Substitutions in a minibinder against a SnoaL-like protein

The target was a SnoaL-like domain-containing protein from Agaricales.

Target sequence: MSTFTLTEAHVRSLLEPGVEKPGEVCYKTFLPDAPLMQAIDPKLRWVITDAEGECIPGVKAEGVFTLEEWETKVRNPLGACLVAGSLGLRTDKVYISGNVAIVETAGSATQKNGKPYNNKYAWFLTFSPEGKIVEIHEYLNTALLERVYAENRS

Starting binder, 87 residues: SLNEAFVRIVRGNQEDIKKYTSDEIVSIFEFFERVRKQNINKEALEEFYKFLEALLKKYENGEFKVKLSEETIEKAKKLKEIVKKLL

Predicted complex (target, then binder):
């Protein structure tokens, strides 16, 4: 009965709510009630970079997370370093391979210390037959992120 | 520029501000002070004034998802008066 078909348009609808044209910067992507967050399966596996090999002790933005762990260990600590509402996401490229979307995005924000935070991301989004996101693999510049944490610790 | 970044933040968040906590709102106020110290322009002042009006109206209408601290609301009112004088 469920005939979900993964498309670029669907992925952009999750990542770019409210933008006028595809590829414009969206400042609403990660709001709690945003389409992306509503599409996440409660049993989500969120993998950031590679947490299985040699890990640097104390690095916050690497690991395998549940949604709750990602919120408490990654999103909220980053958000505490940024001016609220400053995080924008530009979705540059979307590739579809079956039930996996491969997405290149660019993030920009303003740190509380006034410096910019500009990062680039590769996301592999795995969708269930019902259209929920069941797995995210995320790659980013973790050295930059850890510098943001260090420069904005209170 | 800091002015461009600030304008984007305050212009884009007038409707979504009701979802923010006191700490998040204060982070925007602190950014205003940083921009103000460097060289805030008229556009930034105008947009911040509109943002403060929207914030206070939504607070009065009970639209916020979380209770804002009295200190945050008083700071918003004080900043609104400051911005009005600078305009």
């Amino acid at each position: 009965m469920s005939t979900f078909t993964l498309t670029e348009a669907h992925v952009r609808s999750l990542l770019e709510p409210g933008v006028e044209k595809p590829g414009e910067v969206c400042y609403k992507t990660f709001l709690p009630d945003a389409p992306l967050m509503q599409a996440i399966d409660p049993k989500l596996r969120w993998v950031i970079t590679d947490a299985e090999g040699e890990c640097i002790p104390g690095v916050k933005a690497e690991g395998v997370f549940t949604l709750e762990e990602w919120e408490t260990k990654v999103r909220n600590p980053l958000g505490a370093c940024l001016v609220a509402g400053s995080l924008g996401l530009r979705t540059d490229k979307v590739y579809i391979s079956g039930n996996v979307a491969i997405v290149e995005t660019a993030g920009s924000a303003t740190q509380k210390n006034g410096k910019p935070y500009n990062n680039k991301y590769a996301w592999f989004l795995t969708f269930s037959p019902e259209g929920k996101i069941v797995e995210i693999h995320e790659y980013l510049n973790t050295a930059l992120l850890e510098r943001v944490y260090a420069e904005n610790r209170s | 520029s800091l002015n461009e970044a600030f304008v984007r933040i305050v212009r884009g968040n007038q409707e979504d501000i009701k979802k923010y906590t006191s700490d998040e709102i204060v982070s925007i106020f602190e950014f205003f002070e940083r921009v103000r110290k460097q060289n805030i322009n008229k556009e930034a002042l105008e947009e911040f004034y509109k943002f403060l009006e929207a914030l206070l109206k939504k607070y009065e209408n009970g639209e916020f998802k979380v209770k804002l601290s009295e200190e945050t609301i008083e700071k918003a009112k004080k900043l609104k008066e400051i911005v009005k004088k600078l305009l």

All structures and binding effects here were predicted from modelled interfaces, and none was measured.

The first design combined D16W and S27G, which made the binder a far poorer predicted partner for the target than the starting sequence. The binder's Asp16 had formed a salt bridge with target Lys28 and rested against Leu31, while its Ser27 had hydrogen-bonded to the backbone of target Ala84. Neither new side chain could supply those polar interactions, and no reliable binding pose emerged. The loss could not be divided between the two substitutions.

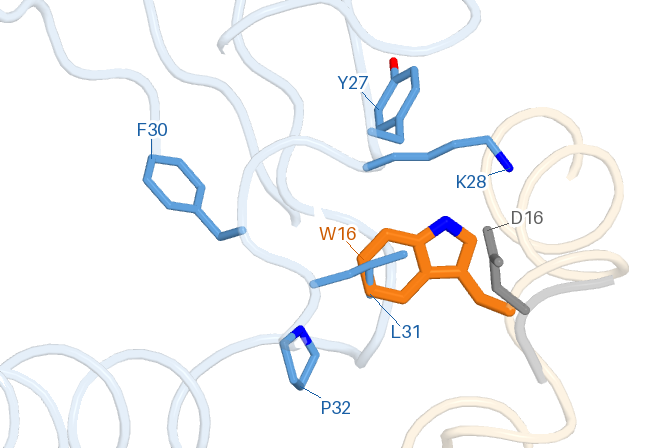
D16W overlaid on the earlier pose near Tyr27, Lys28 and Leu31, with the old side chain gray, the new one orange and target residues blue. Each close-up shows one of several predicted models, with close polar atoms joined by dashes; the description keeps to bonds found in a majority of the models.

As a result of Y20F, predicted affinity rose. In the loop after the binder's first helix, Tyr20 had touched target Ala84. Phe20 reached Gly85 as well, and so did the binder's Asn13. Removing the hydroxyl probably let the ring settle more comfortably against this small-residue stretch of the target. This design became the parent sequence.

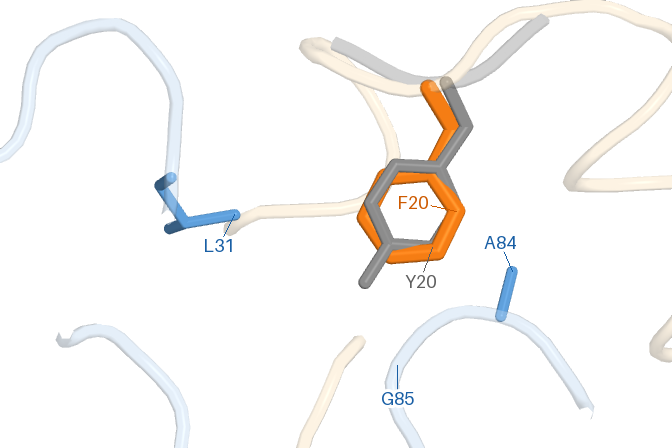
Y20F beside target Leu31, Ala84 and Gly85.

Placed in that parent sequence, G12V shifted predicted binding very favorably. Gly12, in the first helix, had made no lasting contact, whereas Val12 lay against target Tyr27. A compact hydrophobic side chain plausibly filled unused space beside the aromatic ring, and replacing a flexible glycine may also have steadied the helix. The substitution was carried forward.

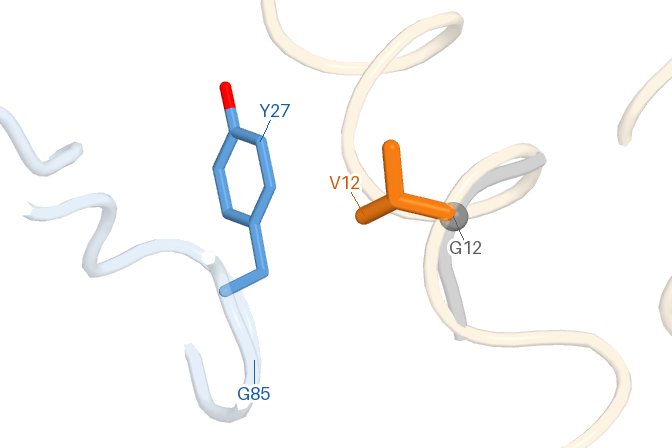
G12V with target Tyr27 and Gly85.

E24M was flagged for a possible loss of affinity and was dropped. Both glutamate and methionine at this position in the binder's second helix touched target Ala84, so the contacts did not explain the difference.

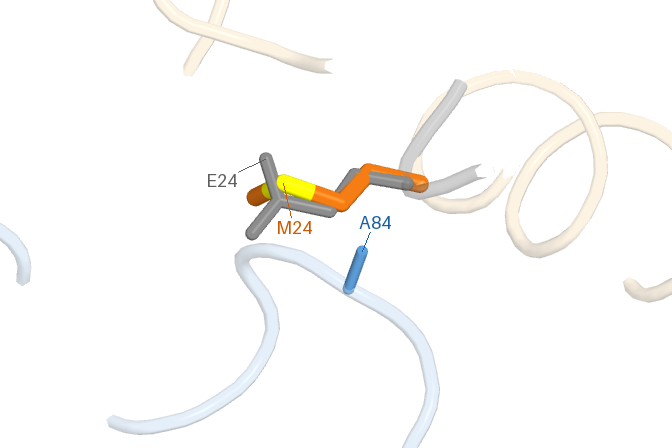
E24M next to target Ala84.

Owing to I9F and F20N together, the modelled complex weakened sharply and its pose became uncertain. The binder's Ile9, in the first helix, had sat against target Val83 and Ser86, and Phe20 had covered Ala84 and Gly85. A larger ring at 9 may have crowded the interface, or a small polar residue at 20 may have given up useful nonpolar surface. Neither was kept.

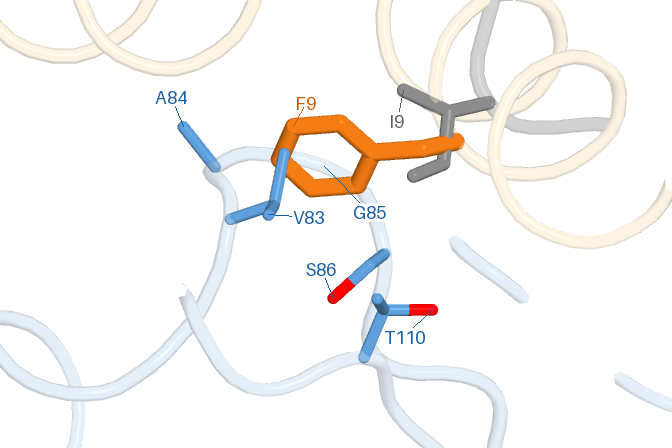
I9F overlaid on the earlier pose near target Val83, Ser86 and Thr110.

Relative to the parent sequence, D16E made a poorer predicted binder. Glu16 still touched target Lys28 and Leu31, but the salt bridge disappeared. The charge was unchanged, so the extra methylene probably put the carboxylate in the wrong place to pair with the lysine. Asp16 stayed.

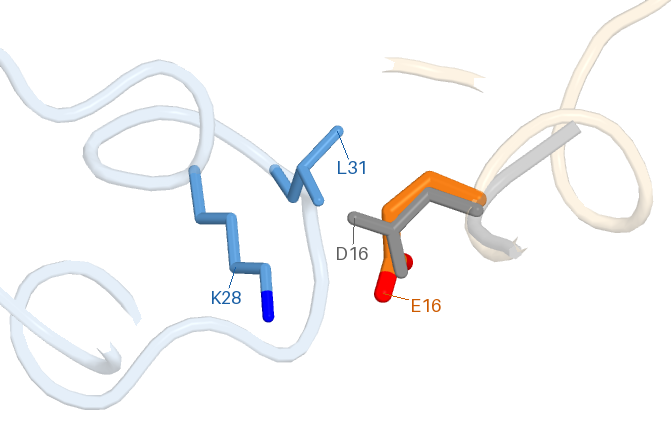
D16E with target Lys28 and Leu31.

With D16W alone, much of the predicted affinity was lost. A bulky, neutral indole replaced the binder's charged partner for target Lys28, and the binder could not be placed with any certainty. This substitution could therefore have been enough to sink the first design, although that left the effect of S27G unknown.

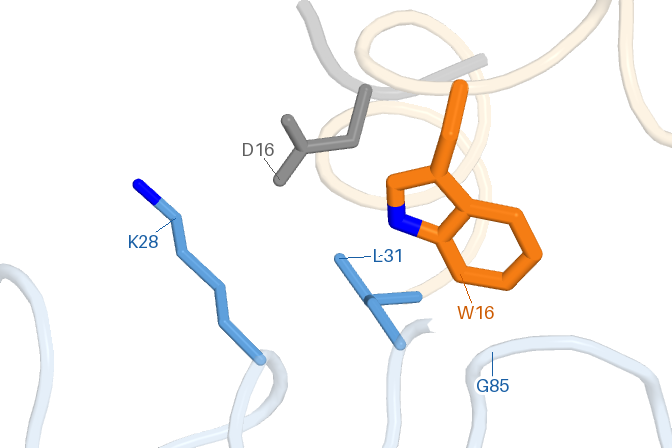
D16W near target Lys28, Leu31 and Gly85.

V12D and E24F, introduced together, moved predicted binding far in the unfavorable direction and left no dependable pose. One put a charge where the binder's valine had met target Tyr27, and the other put a large ring where its glutamate had met Ala84. Burying a carboxylate is usually costly, but either change could have been responsible, and both were discarded.

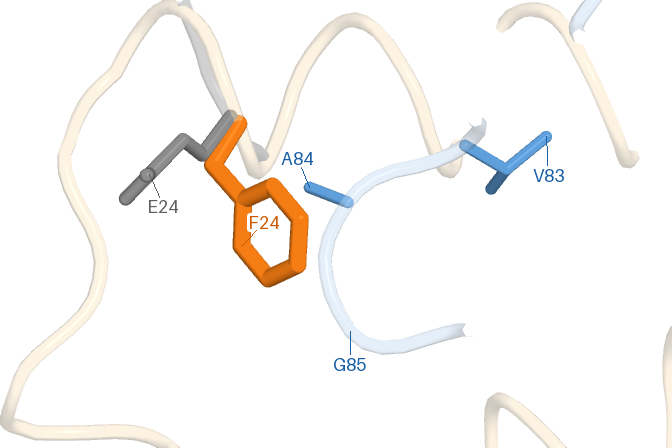
E24F overlaid on the earlier pose near target Val83, Ala84 and Gly85.

The design with A5D and R34L was flagged for a possible affinity gain. Binder position 5, in the first helix, only grazed target Thr110 as either alanine or aspartate. In the second helix, Arg34 had hydrogen-bonded to the backbone of target Lys112 and touched Asn113, and Leu34 kept only the Asn113 contact. The contacts thus offered no clear reason for the gain, though both substitutions made the binder more negative near a target lysine. Neither could be credited alone, and both entered the parent sequence.

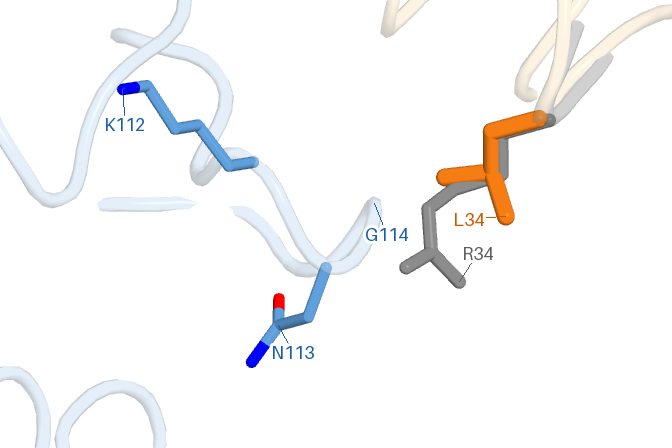
R34L beside target Lys112, Asn113 and Gly114.

Owing to V12P, the predicted complex became much weaker. Pro12 still met target Tyr27, and the binder's Asp16 even gained a packing contact with Lys28. The likely cost lay in the backbone, since proline lacks the amide hydrogen needed in the middle of a helix and tends to bend it. Val12 was retained.

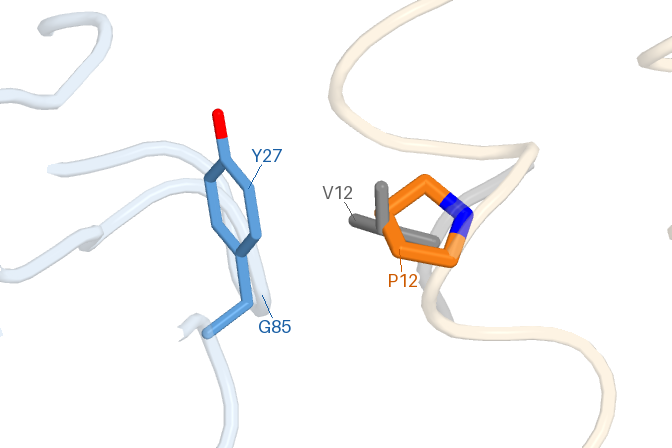
V12P with target Tyr27 and Gly85.

Compared with the parent sequence, E24Y plus L34W gave a far poorer predicted binder. Large aromatics replaced the second-helix residues that had touched target Ala84 and Asn113, and no convincing pose was found. Crowding at either site was plausible, and the pair was set aside.

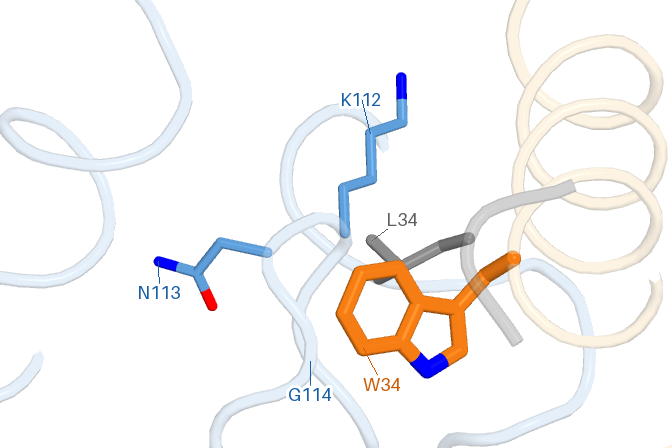
L34W near target Lys112, Asn113 and Gly114.

As a result of K19N, predicted affinity fell. Lys19, in the binder's first helix, had lain against target Asp33 and formed a salt bridge with it. The shorter, neutral asparagine made no persistent contact, suggesting that both reach and positive charge mattered here. The lysine stayed.

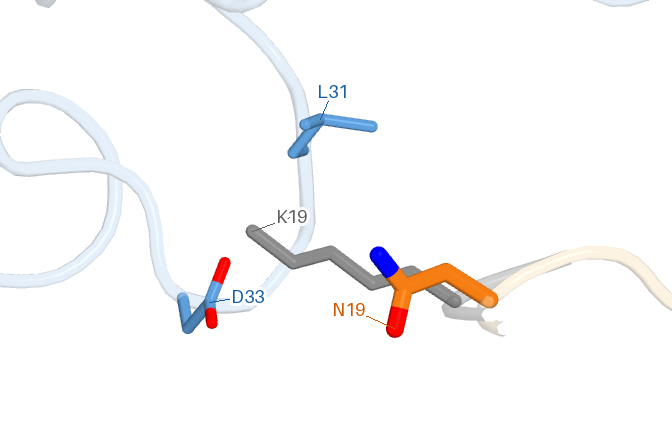
K19N with target Leu31 and Asp33.

K19R and S27L, when placed in the parent sequence, shifted predicted binding unfavorably. The binder's Arg19 preserved the salt bridge with target Asp33. Leu27 lost serine's hydrogen bond to the Ala84 backbone and only brushed Gly79, Ala80, Leu82, Val83, Ala84 and Lys112. Trading a well-aimed bond for glancing contacts was the likelier cause, though a cost from arginine could not be excluded. Neither was adopted.

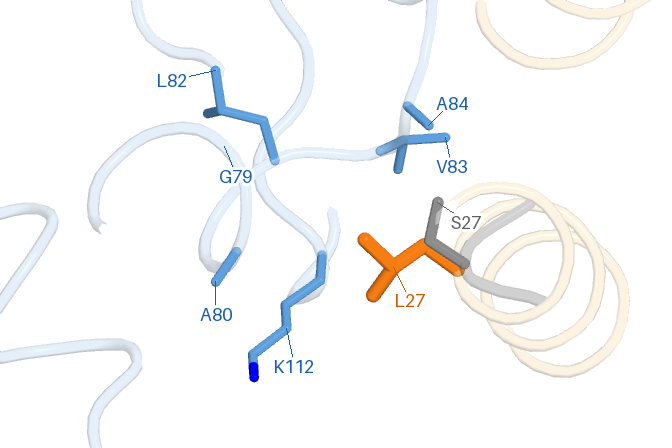
S27L among target Gly79, Ala80, Leu82, Val83, Ala84 and Lys112.

S27N with F31W was flagged for a possible large loss of affinity. In the binder's second helix, Ser27 had bonded to the target's Ala84 backbone, and Phe31 had nestled against Val83 and Thr110. Both replacements kept the general chemistry but added bulk, and the model found no trustworthy pose. One or both sites may have had little room to spare, and the parent sequence stood.

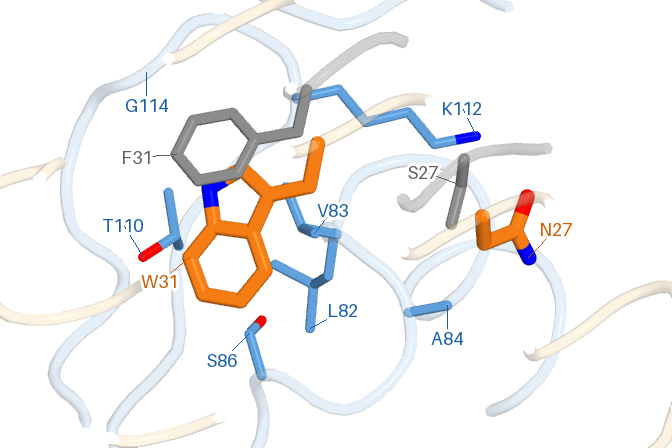
F31W and S27N near target Val83, Ala84, Thr110 and Lys112.

Owing to N13D, the modelled complex weakened greatly, with no well-defined pose. Asn13, in the binder's first helix, had touched target Gly85 and hydrogen-bonded to its backbone. Aspartate is nearly the same size, but it is charged and its side chain cannot donate a hydrogen bond. If the asparagine was donating to a backbone carbonyl, the swap would have turned attraction into repulsion. Asn13 was kept.

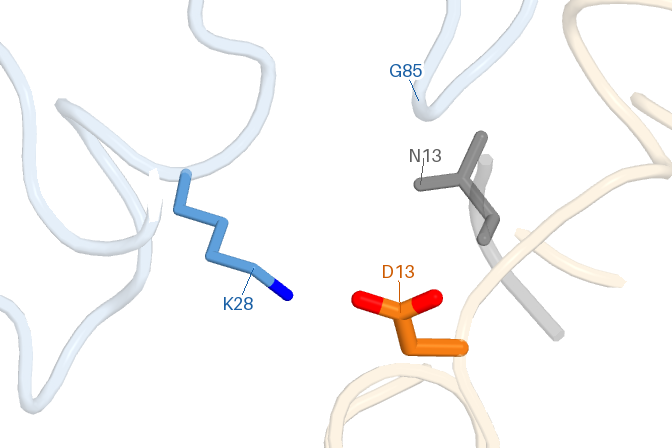
N13D overlaid on the earlier pose near target Lys28 and Gly85.

Relative to the parent sequence, K65H made a roughly equivalent predicted binder. The binder's loop residue Lys65 had paired with target Asp33 in the starting model but no longer held a stable contact, and His65 only skimmed Asp33. There was apparently little to lose at this position, and the substitution was not taken up.

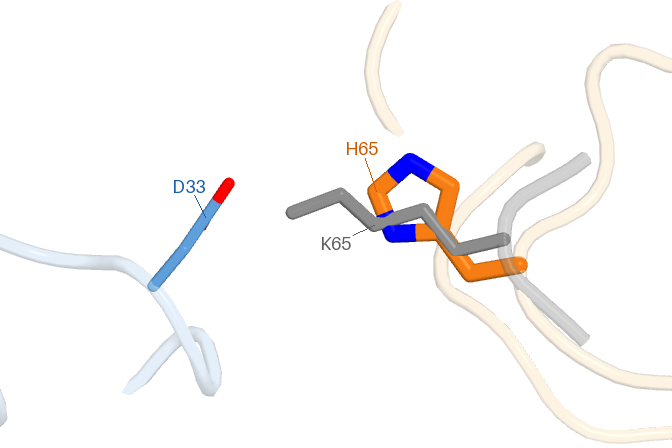
K65H near target Asp33.

As a result of F20Y, predicted affinity dropped steeply. Tyr20 kept its contact with target Ala84 but lost Gly85. The binder's Asn13 also left Gly85, moving its hydrogen bond to the Ala84 backbone, and Asp16 lost its salt bridge with Lys28. A single hydroxyl seemed to disturb the register of the neighboring helix, in agreement with the earlier gain from removing it. Phe20 remained.

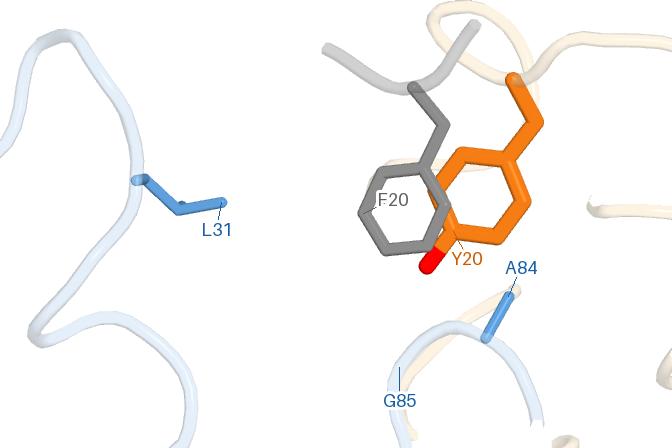
F20Y beside target Leu31, Ala84 and Gly85.

The best design overall carried A5D, G12V, Y20F and R34L. It was predicted to bind far better than the starting sequence, and its interface was modelled with confidence.

Final binder: SLNEDFVRIVRVNQEDIKKFTSDEIVSIFEFFELVRKQNINKEALEEFYKFLEALLKKYENGEFKVKLSEETIEKAKKLKEIVKKLL

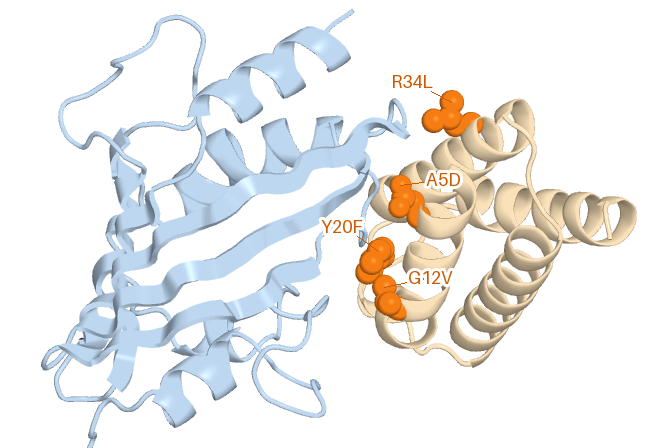
The final complex, with the target pale blue, the binder pale orange and side chains that differ from the start shown as orange spheres.

The predictions favored a close fit around the target's Val83 to Ser86 loop. On the binder, that meant hydroxyl-free Phe20 over Ala84 and Gly85, the neutral amide of Asn13 at the Gly85 backbone, and probably a small hydrogen-bonding Ser27 at the Ala84 backbone. Ile9 and Phe31 supplied hydrophobic contact with Val83, though each was changed only alongside another residue. Glu24 was preferred to methionine for unclear reasons.

On the target's other contacting loop, the models favored a compact hydrophobe, Val12, against Tyr27, a short acid, Asp16, for Lys28, and a long positive side chain, Lys19, for Asp33. The binder's Arg8 also hydrogen-bonded to Tyr27 but was never varied. Asp5 and Leu34 were favored as a pair, while position 65 appeared to matter little.

The predictions disfavored proline at 12, a negative charge at 13, a longer side chain at 16, a short neutral one at 19 and tyrosine at 20. Every design that enlarged an interface residue into a bulky aromatic also fared much worse, although most carried a second substitution.